# Fitting a helical minibinder to a CheW-like domain

A tryptophan on one of the target's strands stands out in this site, with a tyrosine on another strand and a leucine-rich stretch of helix and loop completing a largely nonpolar surface. The target is a CheW-like domain-containing protein from Enterobacteriaceae, and the binder is a 63-residue helical miniprotein.

Target sequence: MTHKLNLSAVRITLGRQRFYIPATQVQRCSLVDYETDGIGRFSHWLGLPAEPEQDLHLHLIVPASGVQQGWYLWGKLENVILTQSDIYPLPDLLTQCCQLPALRALVWDESIVPLLSWAR

Starting binder: MKELLDEFMKLVKKIFGDDLFAFYVVANIYETIKDILKKHPDYEDILEEFLEKMIEKLKEKEQ

Co-folded model of the target and the binder:
Amino acid sequence: MTHKLNLSAVRITLGRQRFYIPATQVQRCSLVDYETDGIGRFSHWLGLPAEPEQDLHLHLIVPASGVQQGWYLWGKLENVILTQSDIYPLPDLLTQCCQLPALRALVWDESIVPLLSWAR
Amino acid sequence: MKELLDEFMKLVKKIFGDDLFAFYVVANIYETIKDILKKHPDYEDILEEFLEKMIEKLKEKEQ
């Protein structure tokens, strides 16, 4: 038995912005050709500027439990394994009050990268 | 608390100064801590513990 715990996560790259989401919270990711009505952009949900669409692929990311029907994102998605020792959870009070929605932890991955949690 | 927040932001800028998004994320946390303490100073100990852990990690990265 290892003493290190690992987290399977999806890494989302939107230009210079990078995020992690626990893989168990993602039902699916799909490459799609165009956006449809009724589904918003991931960057808009986070309150960030829209990324340029140049040289990027359009994805639909769908949460595992049907709280939301998902979001579109122009960027890159990768399955990764994070080491638990690189994940620093925020106290619950900070997660409740922070302007970045769903921010749950910080991850040391060459820089400080937010870990988001849809399941609270 | 003010000294911990200032040290935290100083270290983030020193280590990650060209990573604007990392700075944006940390600045949101910084401002959130300040806002919480204006209304709820009783949470100071919990927030100081968090900051001390973050500062310790940042100092390890300087090496």
């Amino acid at each position: 038995m290892t003493h290190k715990l690992n987290l399977s996560a999806v890494r989302i790259t939107l230009g210079r912005q990078r995020f992690y989401i626990p893989a168990t919270q993602v039902q699916r990711c799909s490459l799609v050709d165009y956006e449809t009505d009724g589904i918003g952009r991931f960057s808009h949900w986070l309150g960030l500027p829209a990324e340029p669409e140049q040289d990027l692929h359009l994805h639909l990311i769908v949460p595992a439990s049907g709280v939301q029907q998902g979001w579109y994102l122009w960027g890159k998605l990768e399955n990764v394994i994070l080491t638990q020792s690189d994940i620093y959870p925020l106290p619950d009070l900070l997660t409740q009050c922070c302007q970045l929605p769903a921010l749950r932890a910080l991850v040391w991955d060459e820089s400080i990268v937010p870990l988001l949690s849809w399941a609270r | 608390m003010k000294e911990l927040l200032d040290e935290f932001m100083k270290l983030v800028k020193k280590i990650f100064g060209d990573d604007l998004f990392a700075f944006y994320v940390v600045a949101n946390i910084y401002e959130t801590i300040k806002d919480i303490l204006k209304k709820h100073p009783d949470y100071e100990d919990i927030l100081e513990e968090f900051l001390e852990k973050m500062i310790e990690k940042l100092k390890e990265k300087e090496q």

Every structure and binding outcome here comes from computation, not experiment. Each trial makes replacements in the binder and is compared with the current lead, the best design up to that point.

## Helix 3 and the surface around target Tyr88

Trial 1 makes Ile46→Glu and Lys57→Arg. Ile46 rests on target Pro91, while Lys57 lies against target Tyr88 and Trp108 and hydrogen-bonds to the tyrosine. The variant is predicted to bind more tightly and becomes the current lead. Glu46 keeps the proline contact, and binder Phe50 gains target Pro89. Arg57 stays against both rings and forms a salt bridge with target Asp86. Its longer reach and flat guanidinium plausibly suit this mix of acid and aromatics, though the two replacements are not separated.

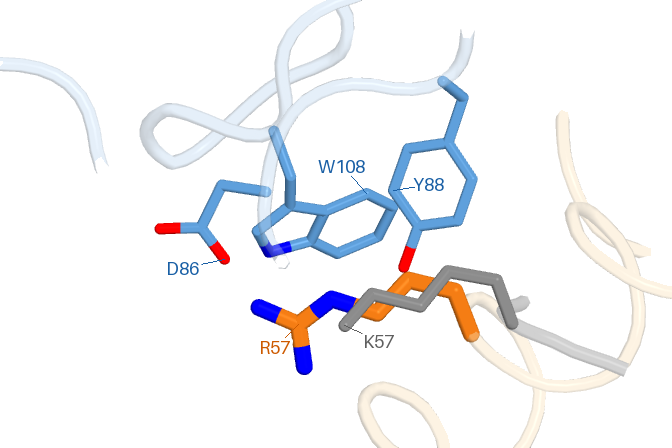
Lys57→Arg beside target Asp86, Tyr88 and Trp108, with the old side chain gray, the new one orange and target residues blue. Here and below, any dashes link polar atoms that lie close in one sampled model; some don't hold up in repeat predictions, and the text doesn't count them.

Trial 2 pairs Phe16→Thr with Phe50→Glu. Phe16 touches target Trp108, Ser111 and Ile112; Phe50 covers target Tyr88 through Pro91, plus Leu94. Predicted affinity is far lower, and no reliable pose emerges. Two large nonpolar side chains are gone, and a carboxylate at position 50 would probably be poorly solvated.

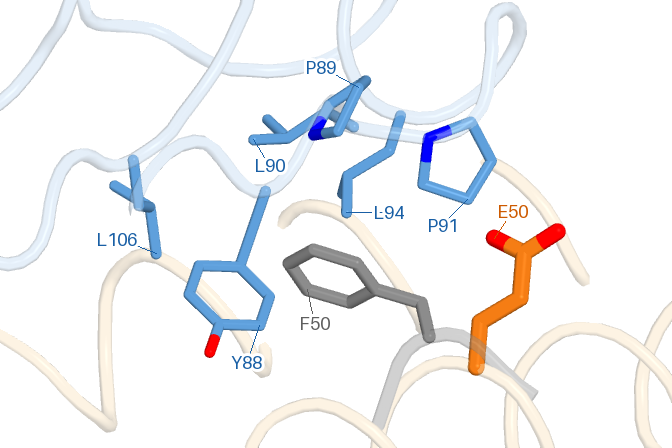
Phe50→Glu, overlaid on the earlier pose, near target Tyr88, Pro89, Leu90 and Pro91.

## Helix 2 and its flanking contacts

Trial 3 combines Phe21→Leu, Ala22→Gly and Ile36→Leu. Phe21 meets target Gln17, Phe19, Leu48 and Pro114, Ala22 grazes target Ser111 and Ile112, and Ile36 sits on target Leu93, Leu94 and Cys97. This design underperforms badly in silico. Leu21 reaches only target Gln17 and Arg18, Leu36 keeps only Leu93, and Gly22 stays peripheral. Binder Val26, Ile29 and Phe50 also shed contacts, suggesting that the lost ring or the flexible glycine unsettles the whole helix.

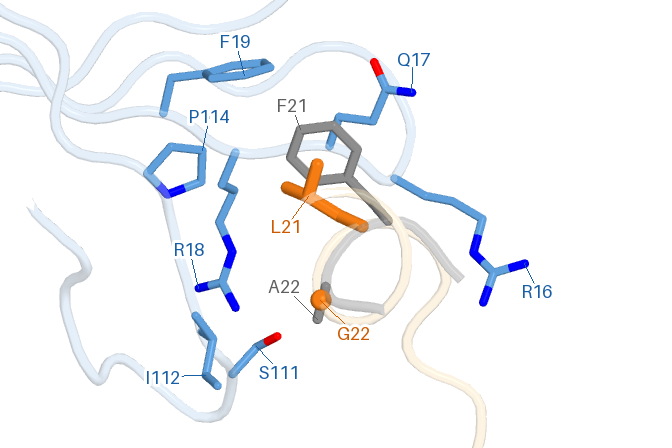
Phe21→Leu and Ala22→Gly near target Gln17, Arg18, Phe19, Ile112 and Pro114.

Trial 4 introduces Phe16→Val, Ile36→Trp and Glu46→Leu. The outgoing residues contact, respectively, the target's Trp108 and Ile112 region, its Leu93, Leu94 and Cys97 patch, and its Pro91. The set is expected to reduce affinity sharply, and the binder cannot be placed with confidence. Valine may cover too little surface, or the indole may crowd the target's helix.

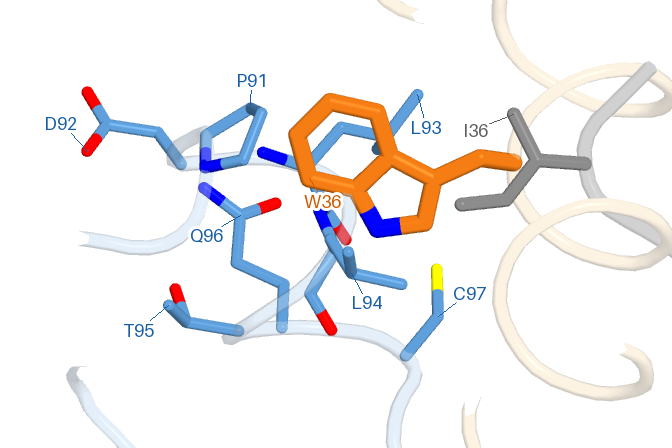
Ile36→Trp, overlaid on the earlier pose, beside target Leu93, Leu94 and Cys97.

## The target's Tyr88–Cys98 stretch and nearby strands

Trial 5 brings Thr32→Met, Glu46→Met and Phe50→Ala. Thr32 lies against target Leu94, Cys97 and Cys98, Glu46 against Pro91, and Phe50 across the Tyr88–Pro91 segment. Together they are predicted to destabilize the complex severely, leaving its geometry uncertain. Alanine would likely leave a hollow where the ring sat, and methionine may be too long at position 32.

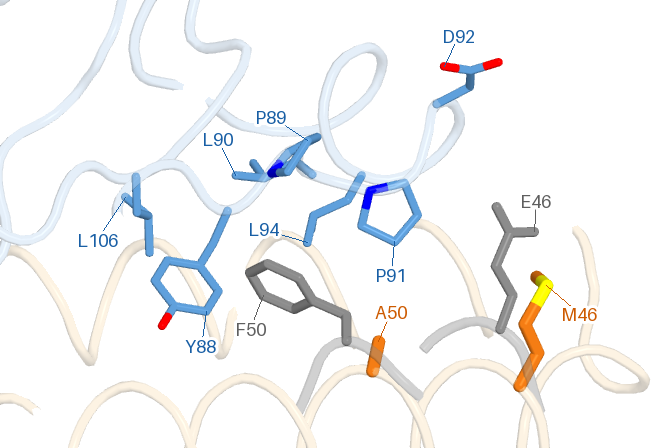
Phe50→Ala and Glu46→Met, overlaid on the earlier pose, near target Tyr88, Leu90 and Pro91.

Trial 6 makes Arg57→Leu and Leu58→Trp. Both old residues touch target Trp108, and the arginine also engages target Asp86 and Tyr88. The variant is predicted to bind much more weakly, with no dependable docking arrangement. Leucine cannot form the salt bridge, and a second indole may not fit beside the target's own.

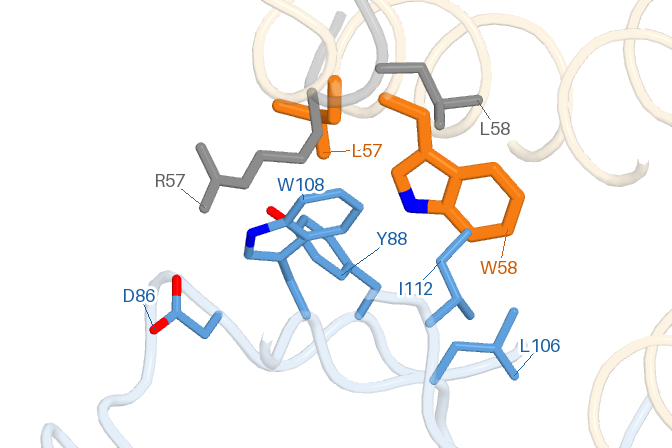
Arg57→Leu and Leu58→Trp near target Asp86, Tyr88 and Trp108.

In trial 7, Tyr43→Trp changes a residue resting on target Leu93, and Phe50→Asn changes the ring over target Leu90 and Pro91. Predicted affinity is again much lower, and the pose is unresolved. A small amide seems a poor match for that nonpolar surface, although the tryptophan could share the blame.

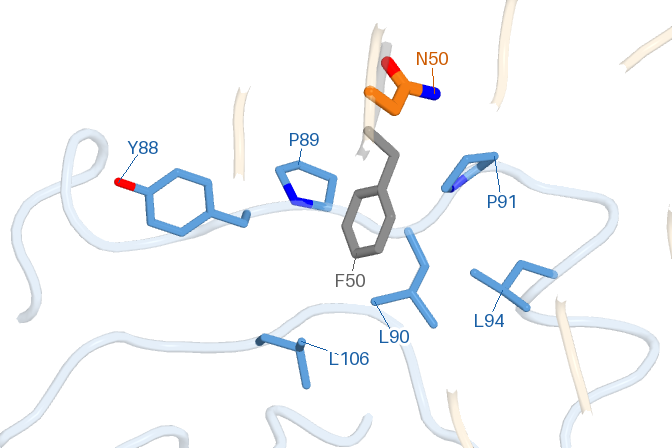
Phe50→Asn, overlaid on the earlier pose, near target Tyr88, Leu90, Pro91 and Leu94.

Trial 8 combines Tyr24→Trp, Asn28→His and Thr32→Trp. Tyr24 contacts target Leu48, Asn28 skims target Cys98 and Gln99, and Thr32 meets target Leu94 and both nearby cysteines. The design underperforms by a wide margin in silico and yields no trustworthy pose. All three side chains grow along one face of helix 2, which may hold it off the target.

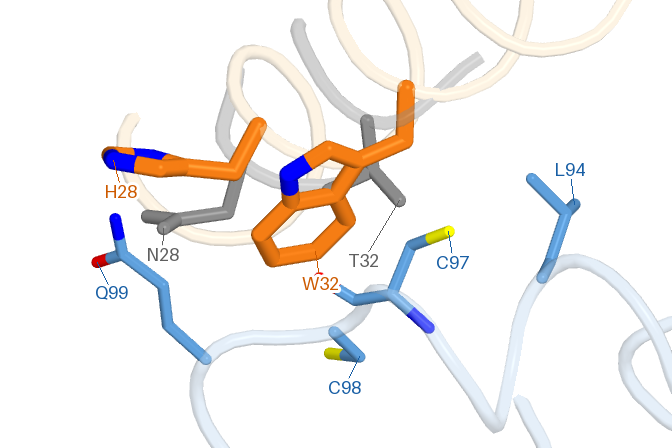
Thr32→Trp and Asn28→His beside target Leu94, Cys97, Cys98 and Gln99.

Trial 9 pairs Tyr24→Ala, at the contact with target Leu48, and Phe50→Tyr, over the target's Tyr88–Pro91 segment. The pair is expected to reduce affinity greatly, and no clear binding mode appears. Even an added hydroxyl may be hard to bury at position 50, but losing the Tyr24 ring could equally be responsible.

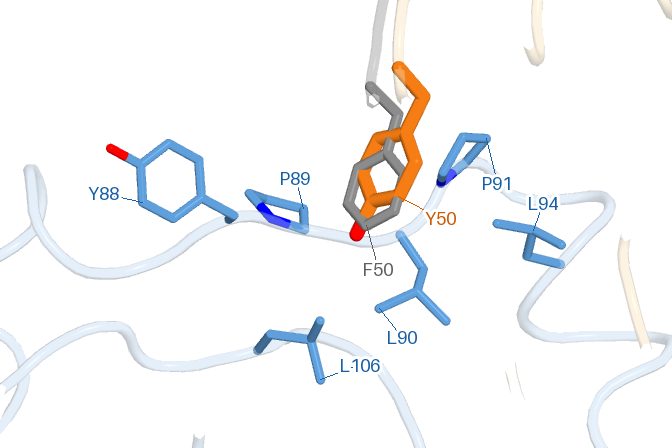
Phe50→Tyr near target Tyr88, Pro89, Leu90, Pro91 and Leu94.

Trial 10 makes Ala22→Lys, Met54→Arg and Arg57→Lys. Ala22 lies at the fringe of target Ser111 and Ile112, Met54 touches target Tyr88 and Leu106, and Arg57 pairs with target Asp86. Binding is predicted to be far weaker, with the binder's position undetermined. The starting design docks with Lys57, so I suspect the new charges more, especially an arginine facing nonpolar Leu106.

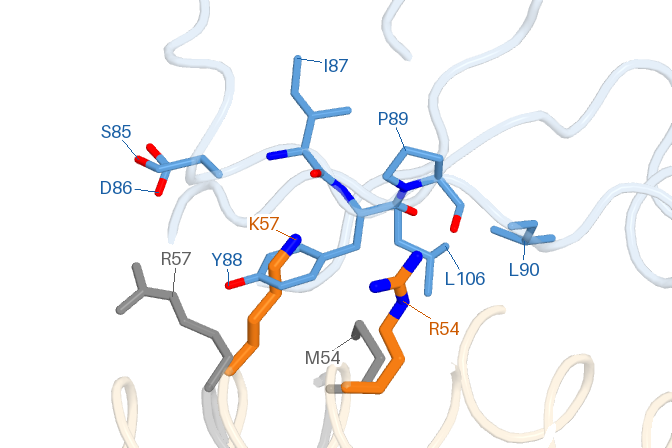
Arg57→Lys and Met54→Arg, overlaid on the earlier pose, near target Asp86, Tyr88 and Leu106.

## Around target Leu90 and Leu94

Trial 11 joins Ile36→Leu with Leu47→Phe. Ile36 contacts target Leu93, Leu94 and Cys97, and Leu47 contacts target Pro91. The variant outperforms the current lead in silico and takes its place. Both new residues keep the same partners, while binder Phe50 loses target Leu94, so the contacts do not explain the gain. Leucine's helix preference or a ring against proline may help. Leu36 also appeared in trial 3, which points to the other replacements there as the likelier problem.

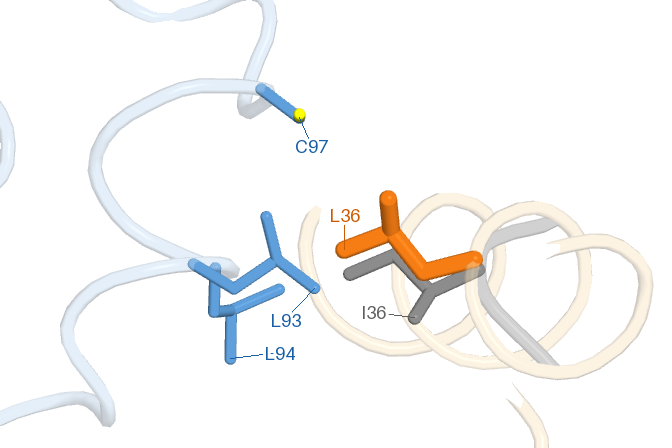
Ile36→Leu against target Leu93, Leu94 and Cys97.

Trial 12 makes Phe23→Gln and Ile29→Val. Phe23 has no persistent target contact, whereas Ile29 reaches target Leu90, Leu103 and Leu106. Predicted affinity is higher, and both replacements are carried forward. Gln23 likewise makes no steady contact, and Val29 only brushes target Leu90, Leu94, Cys98 and Leu103. Added contact is not the explanation; perhaps valine relieves crowding, or glutamine better suits a position off the interface.

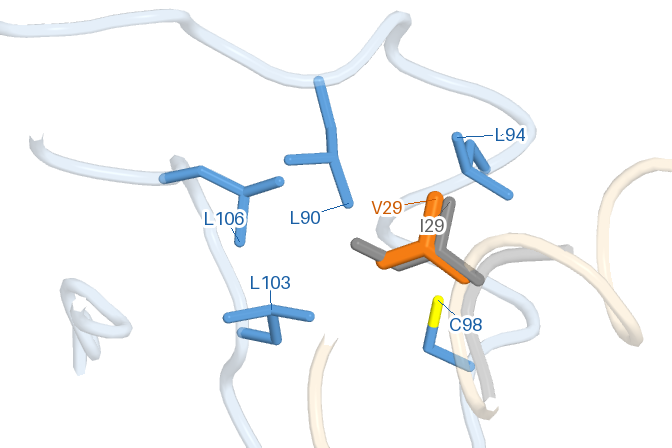
Ile29→Val among target Leu90, Leu94, Leu103 and Leu106.

Trial 13 introduces Leu36→Val and Met54→Phe. Leu36 sits on target Leu93, Leu94 and Cys97, and Met54 on target Tyr88, Leu106 and Ile112. Predicted affinity is essentially unchanged, so the current lead stays. Val36 keeps its partners and Phe54 adds target Trp108, while binder Val12 gains target Ile112 and Phe47 gains Leu94. Both positions seem to accept other nonpolar shapes, unless opposing effects cancel.

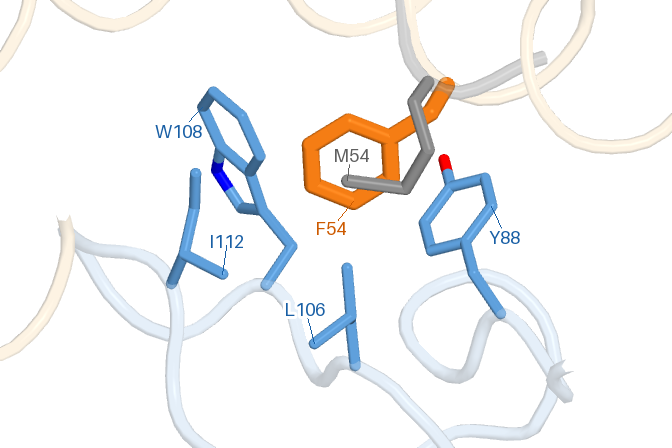
Met54→Phe among target Tyr88, Leu106, Trp108 and Ile112.

## The target's strands, from Phe19 to Trp108

Trial 14 pairs Phe21→Tyr with Arg57→Leu. Phe21 touches target Gln17, Phe19, Leu48 and Pro114. Arg57 bridges to target Asp86, hydrogen-bonds to Tyr88 and leans on Trp108. The pair is predicted to destabilize the complex markedly. Tyr21 loses target Leu48, and Leu57 touches both rings but makes neither polar bond. Binder Phe50 and Lys53 lose target Tyr88, and Leu58 loses Trp108, suggesting that arginine helps seat helix 3, though Tyr21 may also contribute.

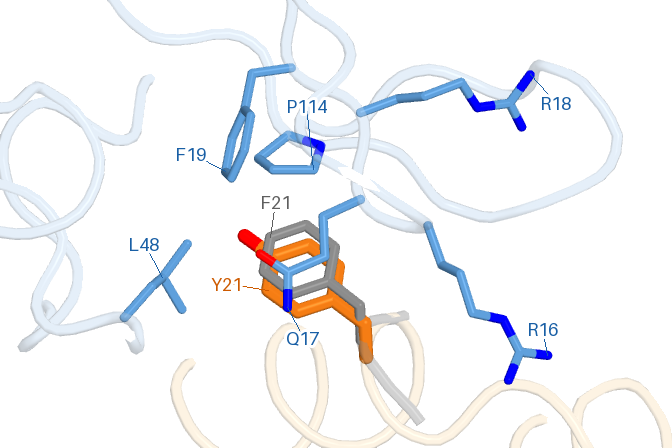
Phe21→Tyr near target Gln17, Phe19, Leu48 and Pro114.

Trial 15 makes Phe16→Ile and Arg57→Lys. Phe16 spans target Trp108, Glu110, Ser111 and Ile112, while Arg57 engages target Asp86, Tyr88 and Trp108. This variant is predicted to bind more weakly and is set aside. Ile16 keeps only target Ile112, Lys57 keeps only nonpolar contact with Tyr88, and binder Phe50 loses target Tyr88 and Pro89. Binder Lys61 takes over the Asp86 salt bridge, and Val12 and Ile15 gain target Ile112 and Trp108, respectively, but these apparently fail to compensate.

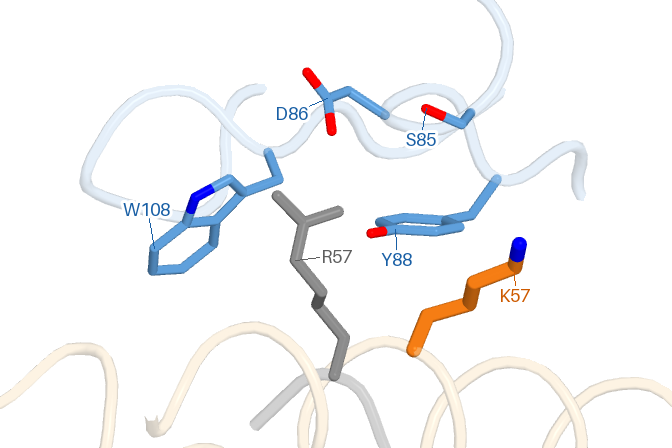
Arg57→Lys beside target Ser85, Asp86, Tyr88 and Trp108.

## The loop around target Cys98

Trial 16 combines Asn28→Val, Thr32→Ala and Met54→Ile. Asn28 lightly touches target Cys98, Gln99 and Leu100, Thr32 meets target Leu94, Cys97 and Cys98, and Met54 contacts target Tyr88, Leu106 and Ile112. The set is expected to enhance affinity and becomes the current lead. Val28 now rests firmly on target Cys98 and Gln99, Ala32 keeps only Cys98, and Ile54 only Tyr88, while binder Val29 gains target Leu106. Compact nonpolar side chains may let helix 2 settle more snugly, but no single replacement can take the credit.

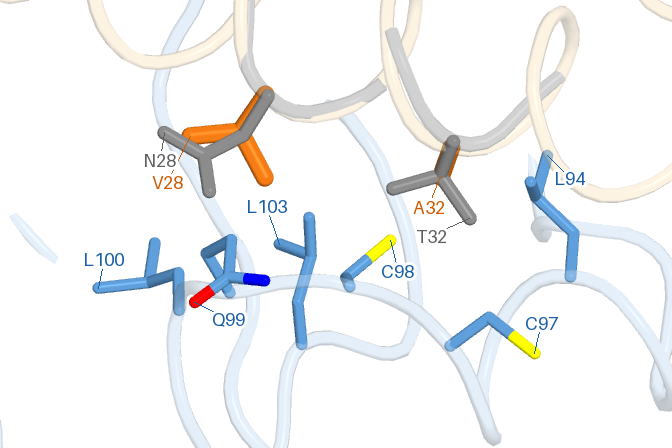
Thr32→Ala and Asn28→Val beside target Leu94, Cys97, Cys98 and Gln99.

## What this surface asks of a binder

The design from trial 16 is the best overall, with a confidently modelled interface and a predicted affinity far higher than the start's. It carries Gln23, Val28, Val29, Ala32, Leu36, Glu46, Phe47, Ile54 and Arg57.

Final binder: MKELLDEFMKLVKKIFGDDLFAQYVVAVVYEAIKDLLKKHPDYEDEFEEFLEKIIERLKEKEQ

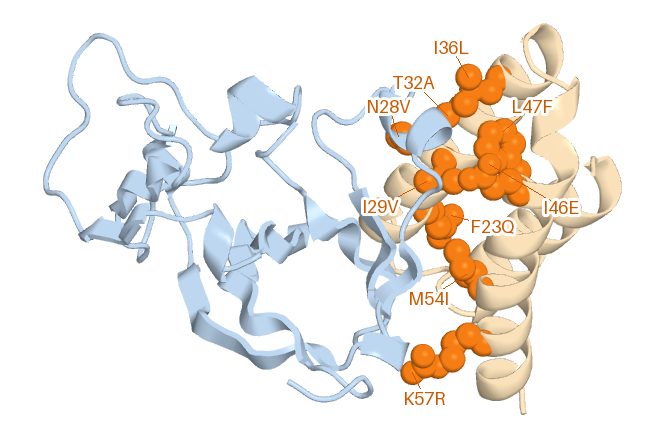
The final complex, with the target pale blue, the binder pale orange and side chains that differ from the start as orange spheres.

Because the replacements came in groups, preferences at single positions remain inferences. The predictions favor keeping three binder phenylalanines: Phe16 by target Trp108 and Ile112, Phe21 by target Phe19, Leu48 and Pro114, and Phe50 over target Tyr88 through Pro91. They also favor keeping Tyr24 against target Leu48. At position 57 they prefer arginine, which in the final model pairs with target Asp86, hydrogen-bonds to Tyr88 and the Ser85 backbone, and lies against Tyr88 and Trp108.

Between these anchors, the predictions favor small nonpolar residues at binder positions 28, 29 and 32, a medium aliphatic one at 36, and a nonpolar one at 54. Glu46 and Phe47 are accommodated beside target Pro91. They argue against shrinking the phenylalanines or making them polar, placing bulky residues at 32 or 36, putting a charge at 54, and giving up the arginine at 57.